The target is 6-phosphogluconolactonase from Pseudomonadota.

Target sequence: MSDETRLSRPEGWHEFADNAAMAAACADRVSAIIADAIADRGEAVVAFPGGSTPVAAFELLKERPLDWEKVTILPGDDRMVDHTDKLSNFAMLEAHFGATAARLVPLVGKGEKALADAAPVNERLSALAWPLDLAWLGAGGDGHTASIFPGPDYRTALTTKARALKVTPDPLPPEAPVARITLSAASIRSARHRMVSIRGGDKRDVLLAALSDGSESPYPVGVVLDSSPAEFYWSPA

Starting minibinder sequence: SAVAEFAELLKQLRAAKARKAEAPKGSPERRALRKEIRRLKYLILKIWFKNMDDPAIPELNREFRVAIAGDDEDDDD

Predicted structure:
Amino acid sequence: MSDETRLSRPEGWHEFADNAAMAAACADRVSAIIADAIADRGEAVVAFPGGSTPVAAFELLKERPLDWEKVTILPGDDRMVDHTDKLSNFAMLEAHFGATAARLVPLVGKGEKALADAAPVNERLSALAWPLDLAWLGAGGDGHTASIFPGPDYRTALTTKARALKVTPDPLPPEAPVARITLSAASIRSARHRMVSIRGGDKRDVLLAALSDGSESPYPVGVVLDSSPAEFYWSPA
Amino acid sequence: SAVAEFAELLKQLRAAKARKAEAPKGSPERRALRKEIRRLKYLILKIWFKNMDDPAIPELNREFRVAIAGDDEDDDD
């Protein structure tokens, strides 16, 4: 039982010495997925995460010589705020990819911070090629992914056929005390490729436990990915 | 009961976090407490997952999520 203190590594698991190495690998892989989608289907539709972990990869990726005019990027989840708010994942995507020719599609559009539900969002998403070519995700210390949290919206997020849904975490996270629009488990599971990138020992242990337990996991990321293979990228910091 | 077990684990989690806050950064004691906190978080969420329809659990889960707010900020090794 020589490695019981290290959980079995799932297929597709990649560990890196630091965030720069992980970022280079993520940028290379995302670039390859996009190029292949364009070659095979004439376009790429990809969902990207928020937060600080993907920033170094975004800086590398935006400089890649992709046919950006054939690329659509949307957030995997977003806070229901205006695009001038620092909490907006769409504003983050604009900051990194706005100088490319990529089409940037919001989950929370202008004037949509107070929507009662995701019906206008799902109408906008219905115009996109589907399934996604890539769902690129993070994971939280409570095992959430996108905005699929342990909490009141969990079962709906796992079972809806809609591409996206409105969720209100309970309690609201103090750093982002607002409702969100998230891609559903159906959207994530149907994606042609899934990537998860995380940093730190605590998040590694959460993700490894989640993947080991699969459908029995108390962590949403484990349940979302149970029957849907993904590639995993981890660095200590 | 599931409610009683959740409440007891949450009490243990709060105590472990208080002890960790007093432990020197980088110490063996702080590392051990970090592992214990992860174990307690996992056990609490497991009870939540099995009991998320029980009307008593949402308030305890709310307390749990408040207790762990900010945990990702200070332990990046």

All structures and outcomes described here are computed, and none has been checked by experiment.

## Mutant 1: L45K

Binder L45, on helix 2, rests against target P150, P218 and Y219. With the substitution L45K, predicted binding is greatly reduced. The mutant cannot be placed reliably on the target, so its contacts are unknown, but a charged lysine is probably a poor match for two prolines and an aromatic ring.

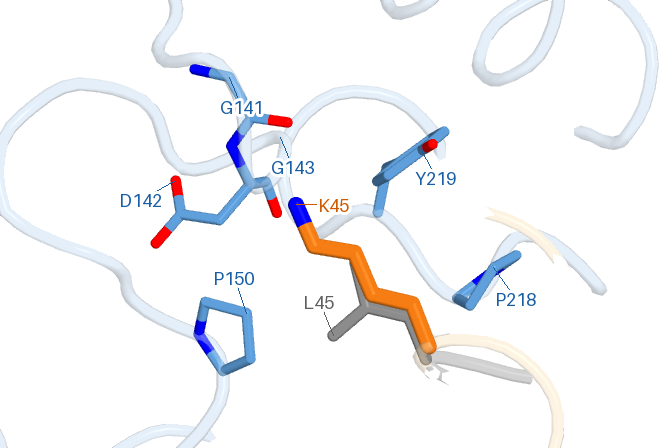
L45K is laid onto the earlier pose, with the old side chain gray, the new one orange, and target residues including P150, P218 and Y219 blue. The close-ups each come from a single predicted structure, whose polar contacts are dashed; the description keeps to bonds found in a majority of the models.

## Mutant 2: R65M

On binder helix 3, R65 forms a salt bridge with target D142, hydrogen bonds to the backbone of P150 and lies against P171. R65M underperforms the starting design in silico and yields no trustworthy pose. Methionine keeps much of arginine's length, which suggests that the charged, hydrogen-bonding tip is what matters.

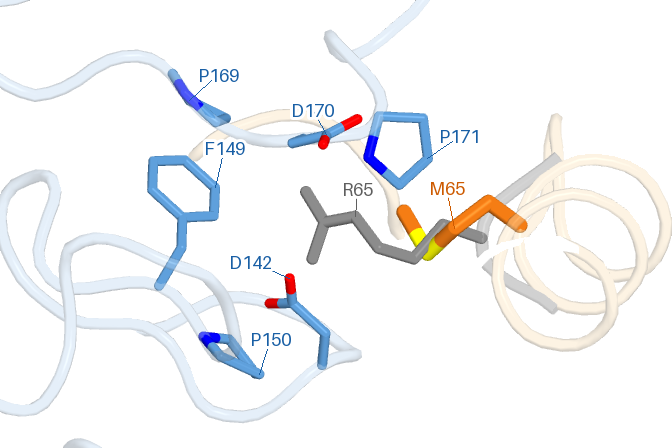
R65M is shown with target residues including D142, P150 and P171.

## Mutant 3: Y42V

Y42V replaces a tyrosine on binder helix 2 that hydrogen bonds to target D213 and leans on P218 and Y219. The mutant is far inferior to the starting design by the score, and its placement is uncertain. Valine has no hydroxyl and a much shorter reach, so it probably does neither of the tyrosine's jobs.

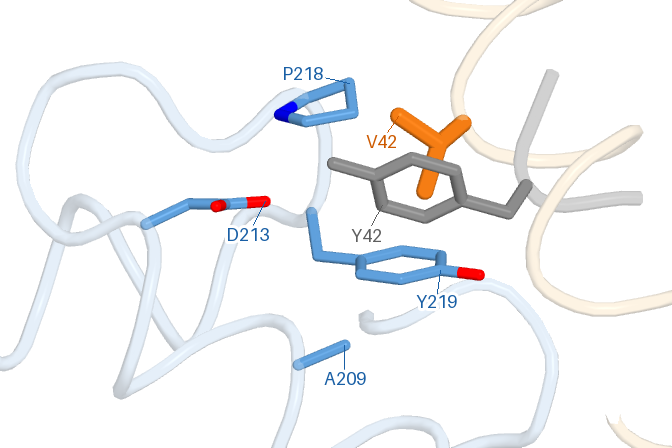
Y42V is shown with target A209, D213, P218 and Y219.

## Mutant 4: M52A

Binder M52, in the loop after helix 2, lies against target Y154 and R155. M52A sharply reduces predicted binding relative to the starting design. No dependable pose emerges, but trimming the side chain to a methyl group likely removes useful packing. A loop residue can matter as much as a helical one.

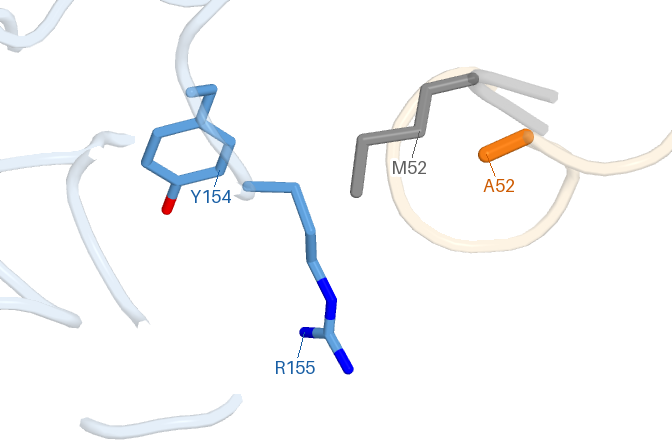
M52A is shown with target Y154 and R155.

## Mutant 5: R65S

R65S puts a small polar residue in place of the binder arginine that meets target D142, P150 and P171. It is inferior to the starting design by the score, and its binding geometry is unresolved. Serine can form hydrogen bonds, but it is uncharged and probably too short to reach the same partners.

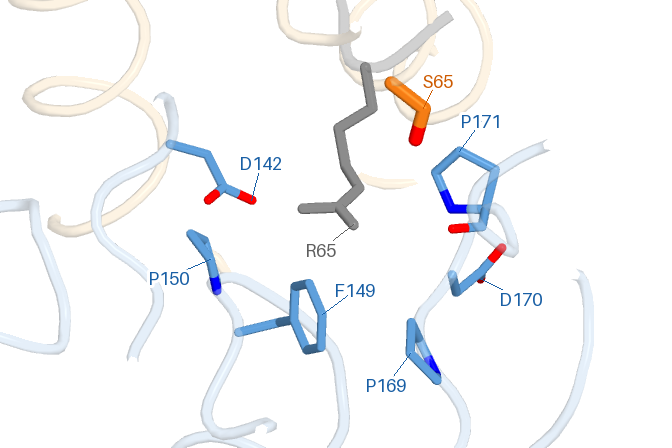
R65S is laid onto the earlier pose, near target D142, P150 and P171.

## Mutant 6: L45V

L45V shortens the binder side chain that touches target P150, P218 and Y219 while keeping it nonpolar. The mutant underperforms the starting design in silico by a wide margin, with no reliable pose. Hydrophobicity alone seems insufficient: valine may fall short of these rings, and its branching near the backbone suits a helix less well.

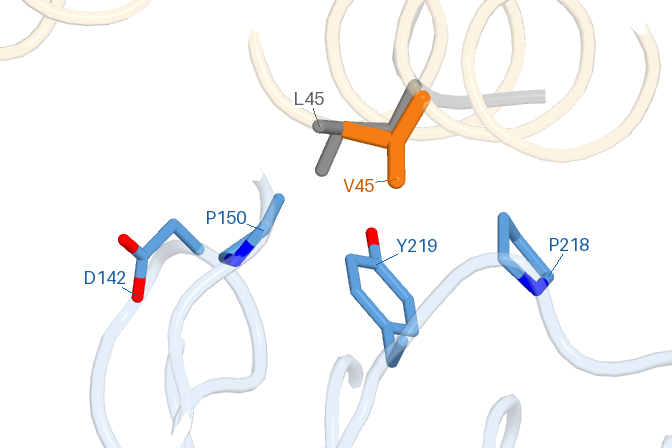
L45V is shown with target D142, P150, P218 and Y219.

## Mutant 7: A69P

Binder A69, in the loop after helix 3, contacts target P174. A69P leaves predicted binding essentially unchanged and is not kept.

The binder shifts, and the proline only grazes target D142 and F149. Binder F49 loses contact with target E216, and binder R65 loses its salt bridge to target D142. The contacts do not explain why these losses cost so little.

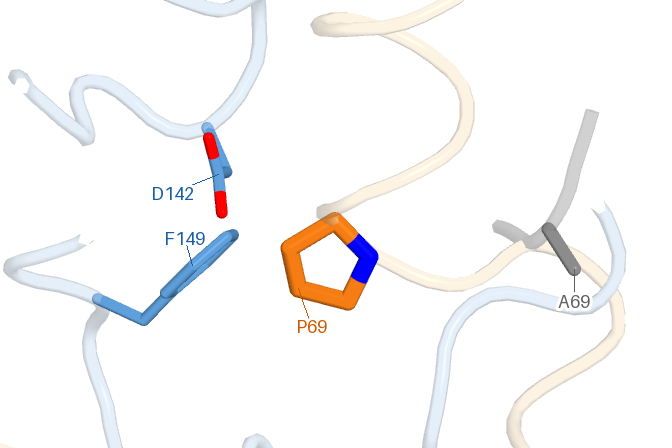
A69P is shown with target D142 and F149, the old binder laid onto the new pose.

## Mutant 8: R62L

R62, on binder helix 3, forms a salt bridge with target D170. R62L reduces predicted binding, so the starting sequence remains the best design so far. The mutant's pose is too uncertain to interpret, but leucine cannot pair with a carboxylate, which may account for the decline.

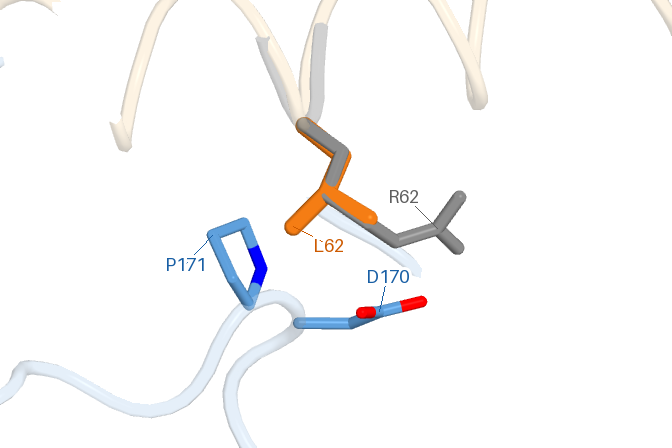
R62L is laid onto the earlier pose, beside target D170 and P171.

## Mutant 9: V66R

V66R changes a valine on binder helix 3 that sits against target P171. Predicted binding is greatly improved, and this mutant becomes the best design so far.

The arginine itself only brushes P171. Elsewhere, binder D72 gains contact with target G140, while binder F49 loses target E216. These changes do not clearly explain so large a gain. The added positive charge may suit a region containing target D142 and D170, although no new salt bridge appears.

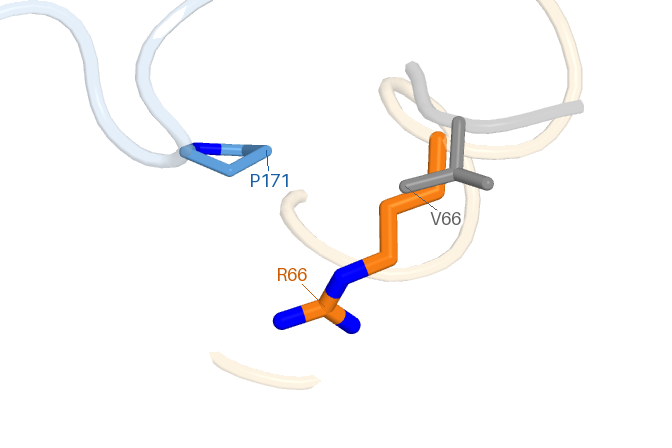
V66R is shown with target P171.

## Mutant 10: L45E

In the V66R design, binder L45 touches target D142, P150, P218 and Y219. L45E is inferior by the score and is dropped.

In a shifted pose, the glutamate retains only P218 and Y219. Binder R65 and R66 gain packing against target P150 and P171, respectively, but R65 loses its salt bridge to target D142 and binder D72 leaves target G140. Repulsion from D142 may contribute, and all three replacements suggest a preference for leucine's combination of size and nonpolar character.

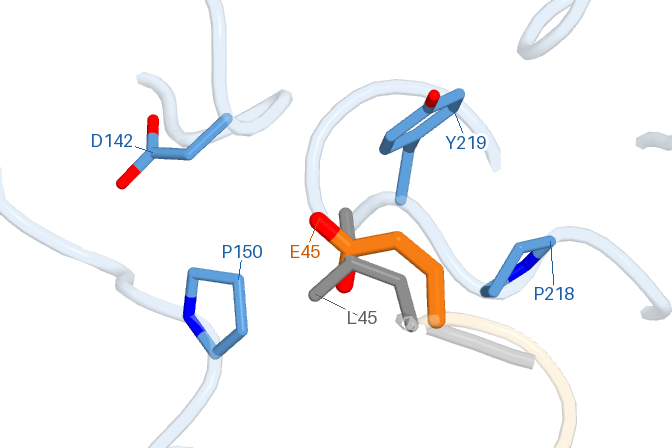
L45E is shown with target D142, P150, P218 and Y219.

## Mutant 11: R65L

Binder R65 now lies against target D142 and P171, forming a salt bridge with the former. R65L underperforms the V66R design in silico.

The binder moves, and the leucine settles against target P150. Binder F49 gains target S217, but binder L45, M52 and R62 lose their packing with target D142, R155 and P171, respectively. Together with methionine and serine, leucine suggests that this position needs both reach and a positive, polar tip.

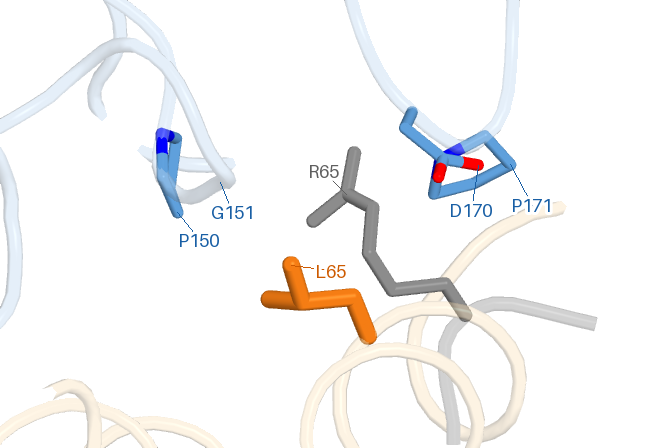
R65L is shown with target P150, G151, D170 and P171, the old binder laid onto the new pose.

## Mutant 12: D72P

D72, in the binder's acidic tail, touches target G140 and hydrogen bonds to the backbone of G141. With D72P, predicted binding is reduced relative to the V66R design.

The pose changes, leaving the proline in marginal contact with target E175 and separating binder L45 from target D142. Proline has neither a polar side chain nor a backbone NH, so it probably cannot hold the tail against this glycine loop.

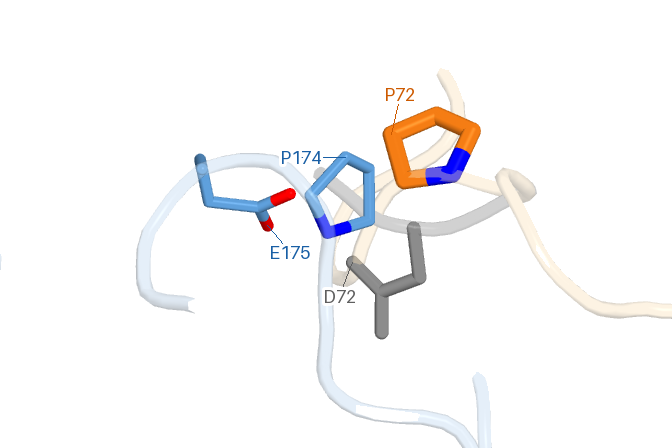
D72P is shown with target P174 and E175, the old binder laid onto the new pose.

## Mutant 13: D74S

Farther along the binder's tail, D74 has no lasting contact with the target. D74S is about level with the best design so far by the score and is not carried forward. Serine finds no stable partner either, consistent with a position that contributes little to the interface.

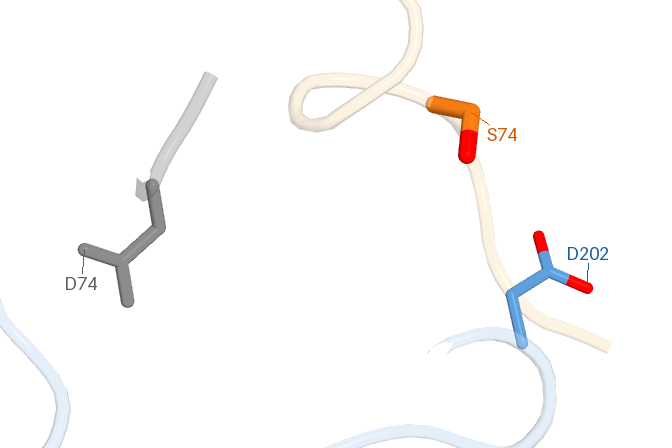
D74S is shown with target D202, the old binder laid onto the new pose.

## Mutant 14: F49H

F49, on binder helix 2, rests against target Y154 and P218. F49H outperforms the V66R design in silico, so the best design so far now carries both substitutions.

Histidine preserves both contacts and adds a hydrogen bond to target Y154, while binder R38 gains packing against target D202. The likely advantage is a ring that still fills the space while offering the tyrosine a polar partner.

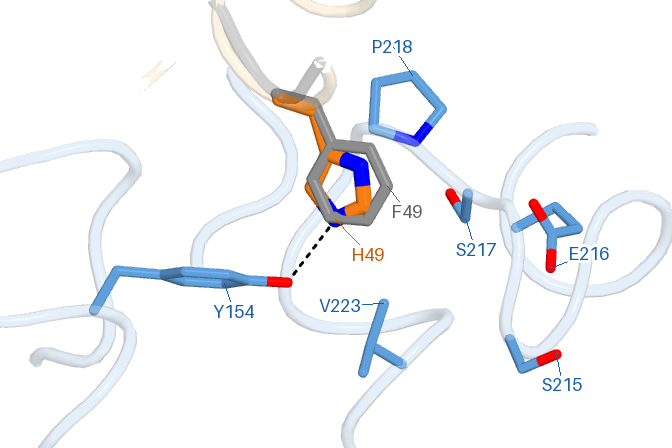
F49H is shown with target residues including Y154, E216 and P218.

## Mutant 15: P58A

Binder P58 lies in helix 3 and makes no persistent contact with the target. P58A is superior by the score and joins V66R and F49H in the best design so far.

Alanine does not engage the target either, so contacts do not explain the gain. Because alanine favors helices and restores a backbone NH, it may help helix 3 present its interface residues.

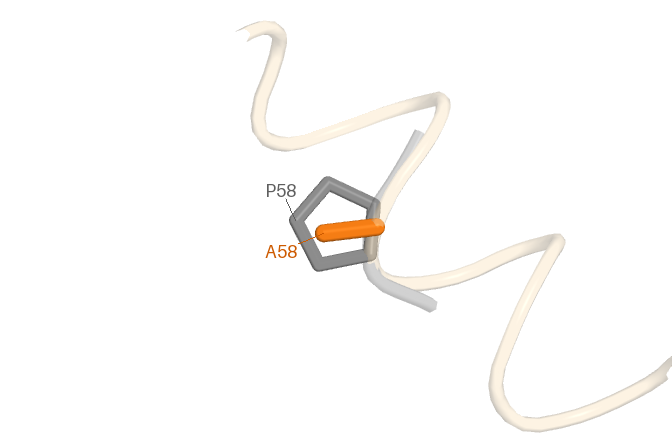
P58A is shown with no target residue close enough to be drawn.

## Mutant 16: W48I

W48, on binder helix 2, spreads across target P150, G151 and Y154. W48I greatly reduces predicted binding compared with the best design so far.

Isoleucine keeps no steady hold on the target. Binder H49 loses its hydrogen bond to target Y154, binder N61 loses one to the backbone of target P150, and binder M52 trades target R155 for G151. The broad indole ring probably both covers this surface and keeps neighboring contacts aligned.

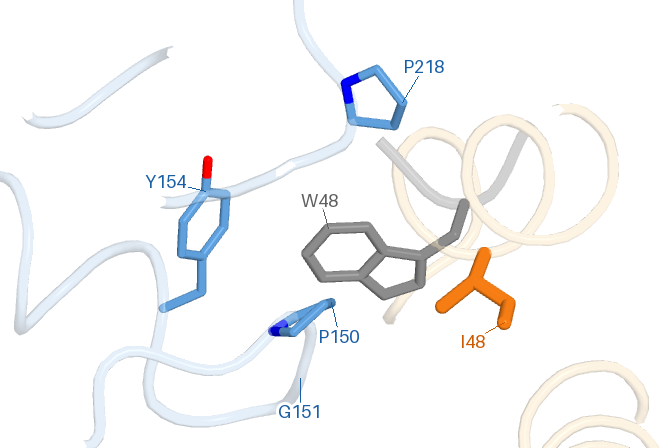
W48I is shown with target P150, G151, Y154 and P218.

## Mutant 17: D74N

D74N removes the charge from binder D74, which still has no regular partner on the target. Predicted binding is about unchanged, and the substitution is not adopted. Asparagine also stays unengaged, although binder R38 picks up target V206. As with serine, the charge here appears dispensable.

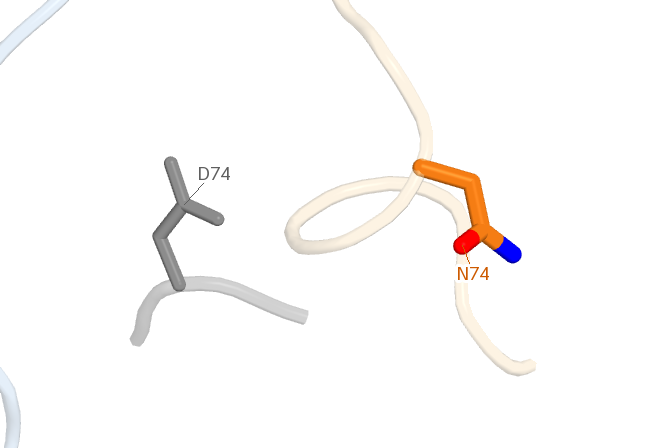
D74N is shown with the old binder laid onto the new pose and no target residue near enough to be drawn.

## The resulting design

The best design overall carries F49H, P58A and V66R. It is far superior to the starting design by the score, and its interface is predicted with confidence.

Final sequence: SAVAEFAELLKQLRAAKARKAEAPKGSPERRALRKEIRRLKYLILKIWHKNMDDPAIAELNREFRRAIAGDDEDDDD

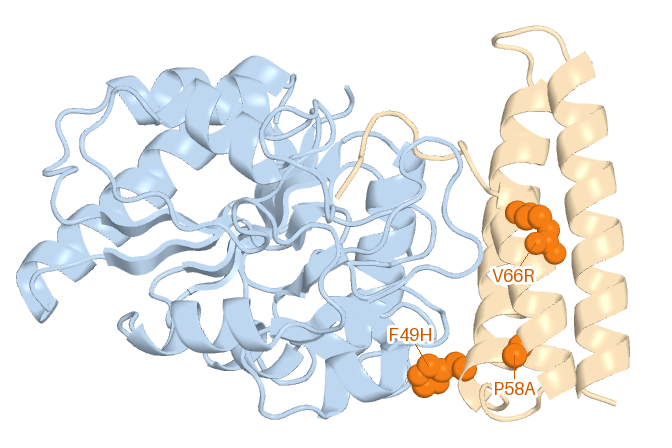
The final complex is shown with the target pale blue, the binder pale orange, and the side chains from F49H, P58A and V66R as orange spheres.

## What this target wants

The predictions favor substantial nonpolar and aromatic side chains over target P150, Y154, P218 and Y219. Binder Y42, L45, W48 and M52 supply them, and a smaller replacement at any of these positions is very costly. At binder position 49, histidine is preferred to phenylalanine, probably because it both packs and hydrogen bonds.

Around this core, the modelled interface pairs opposite charges. Binder R62 meets target D170, binder R65 meets target D142, and both arginines are favored over every replacement tried. Binder R34 and R38 pair with target D202, R38 also with target D205, and binder D53 with target R155, though no mutant tests these pairs.

The predictions also favor arginine at binder position 66 and alanine at 58, for reasons the contacts leave open, and aspartate over proline at 72, beside target G140 and G141. Binder position 74 tolerates serine or asparagine. The changes they argue against are placing a charge at position 45, shrinking the core side chains and making positions 62 or 65 neutral.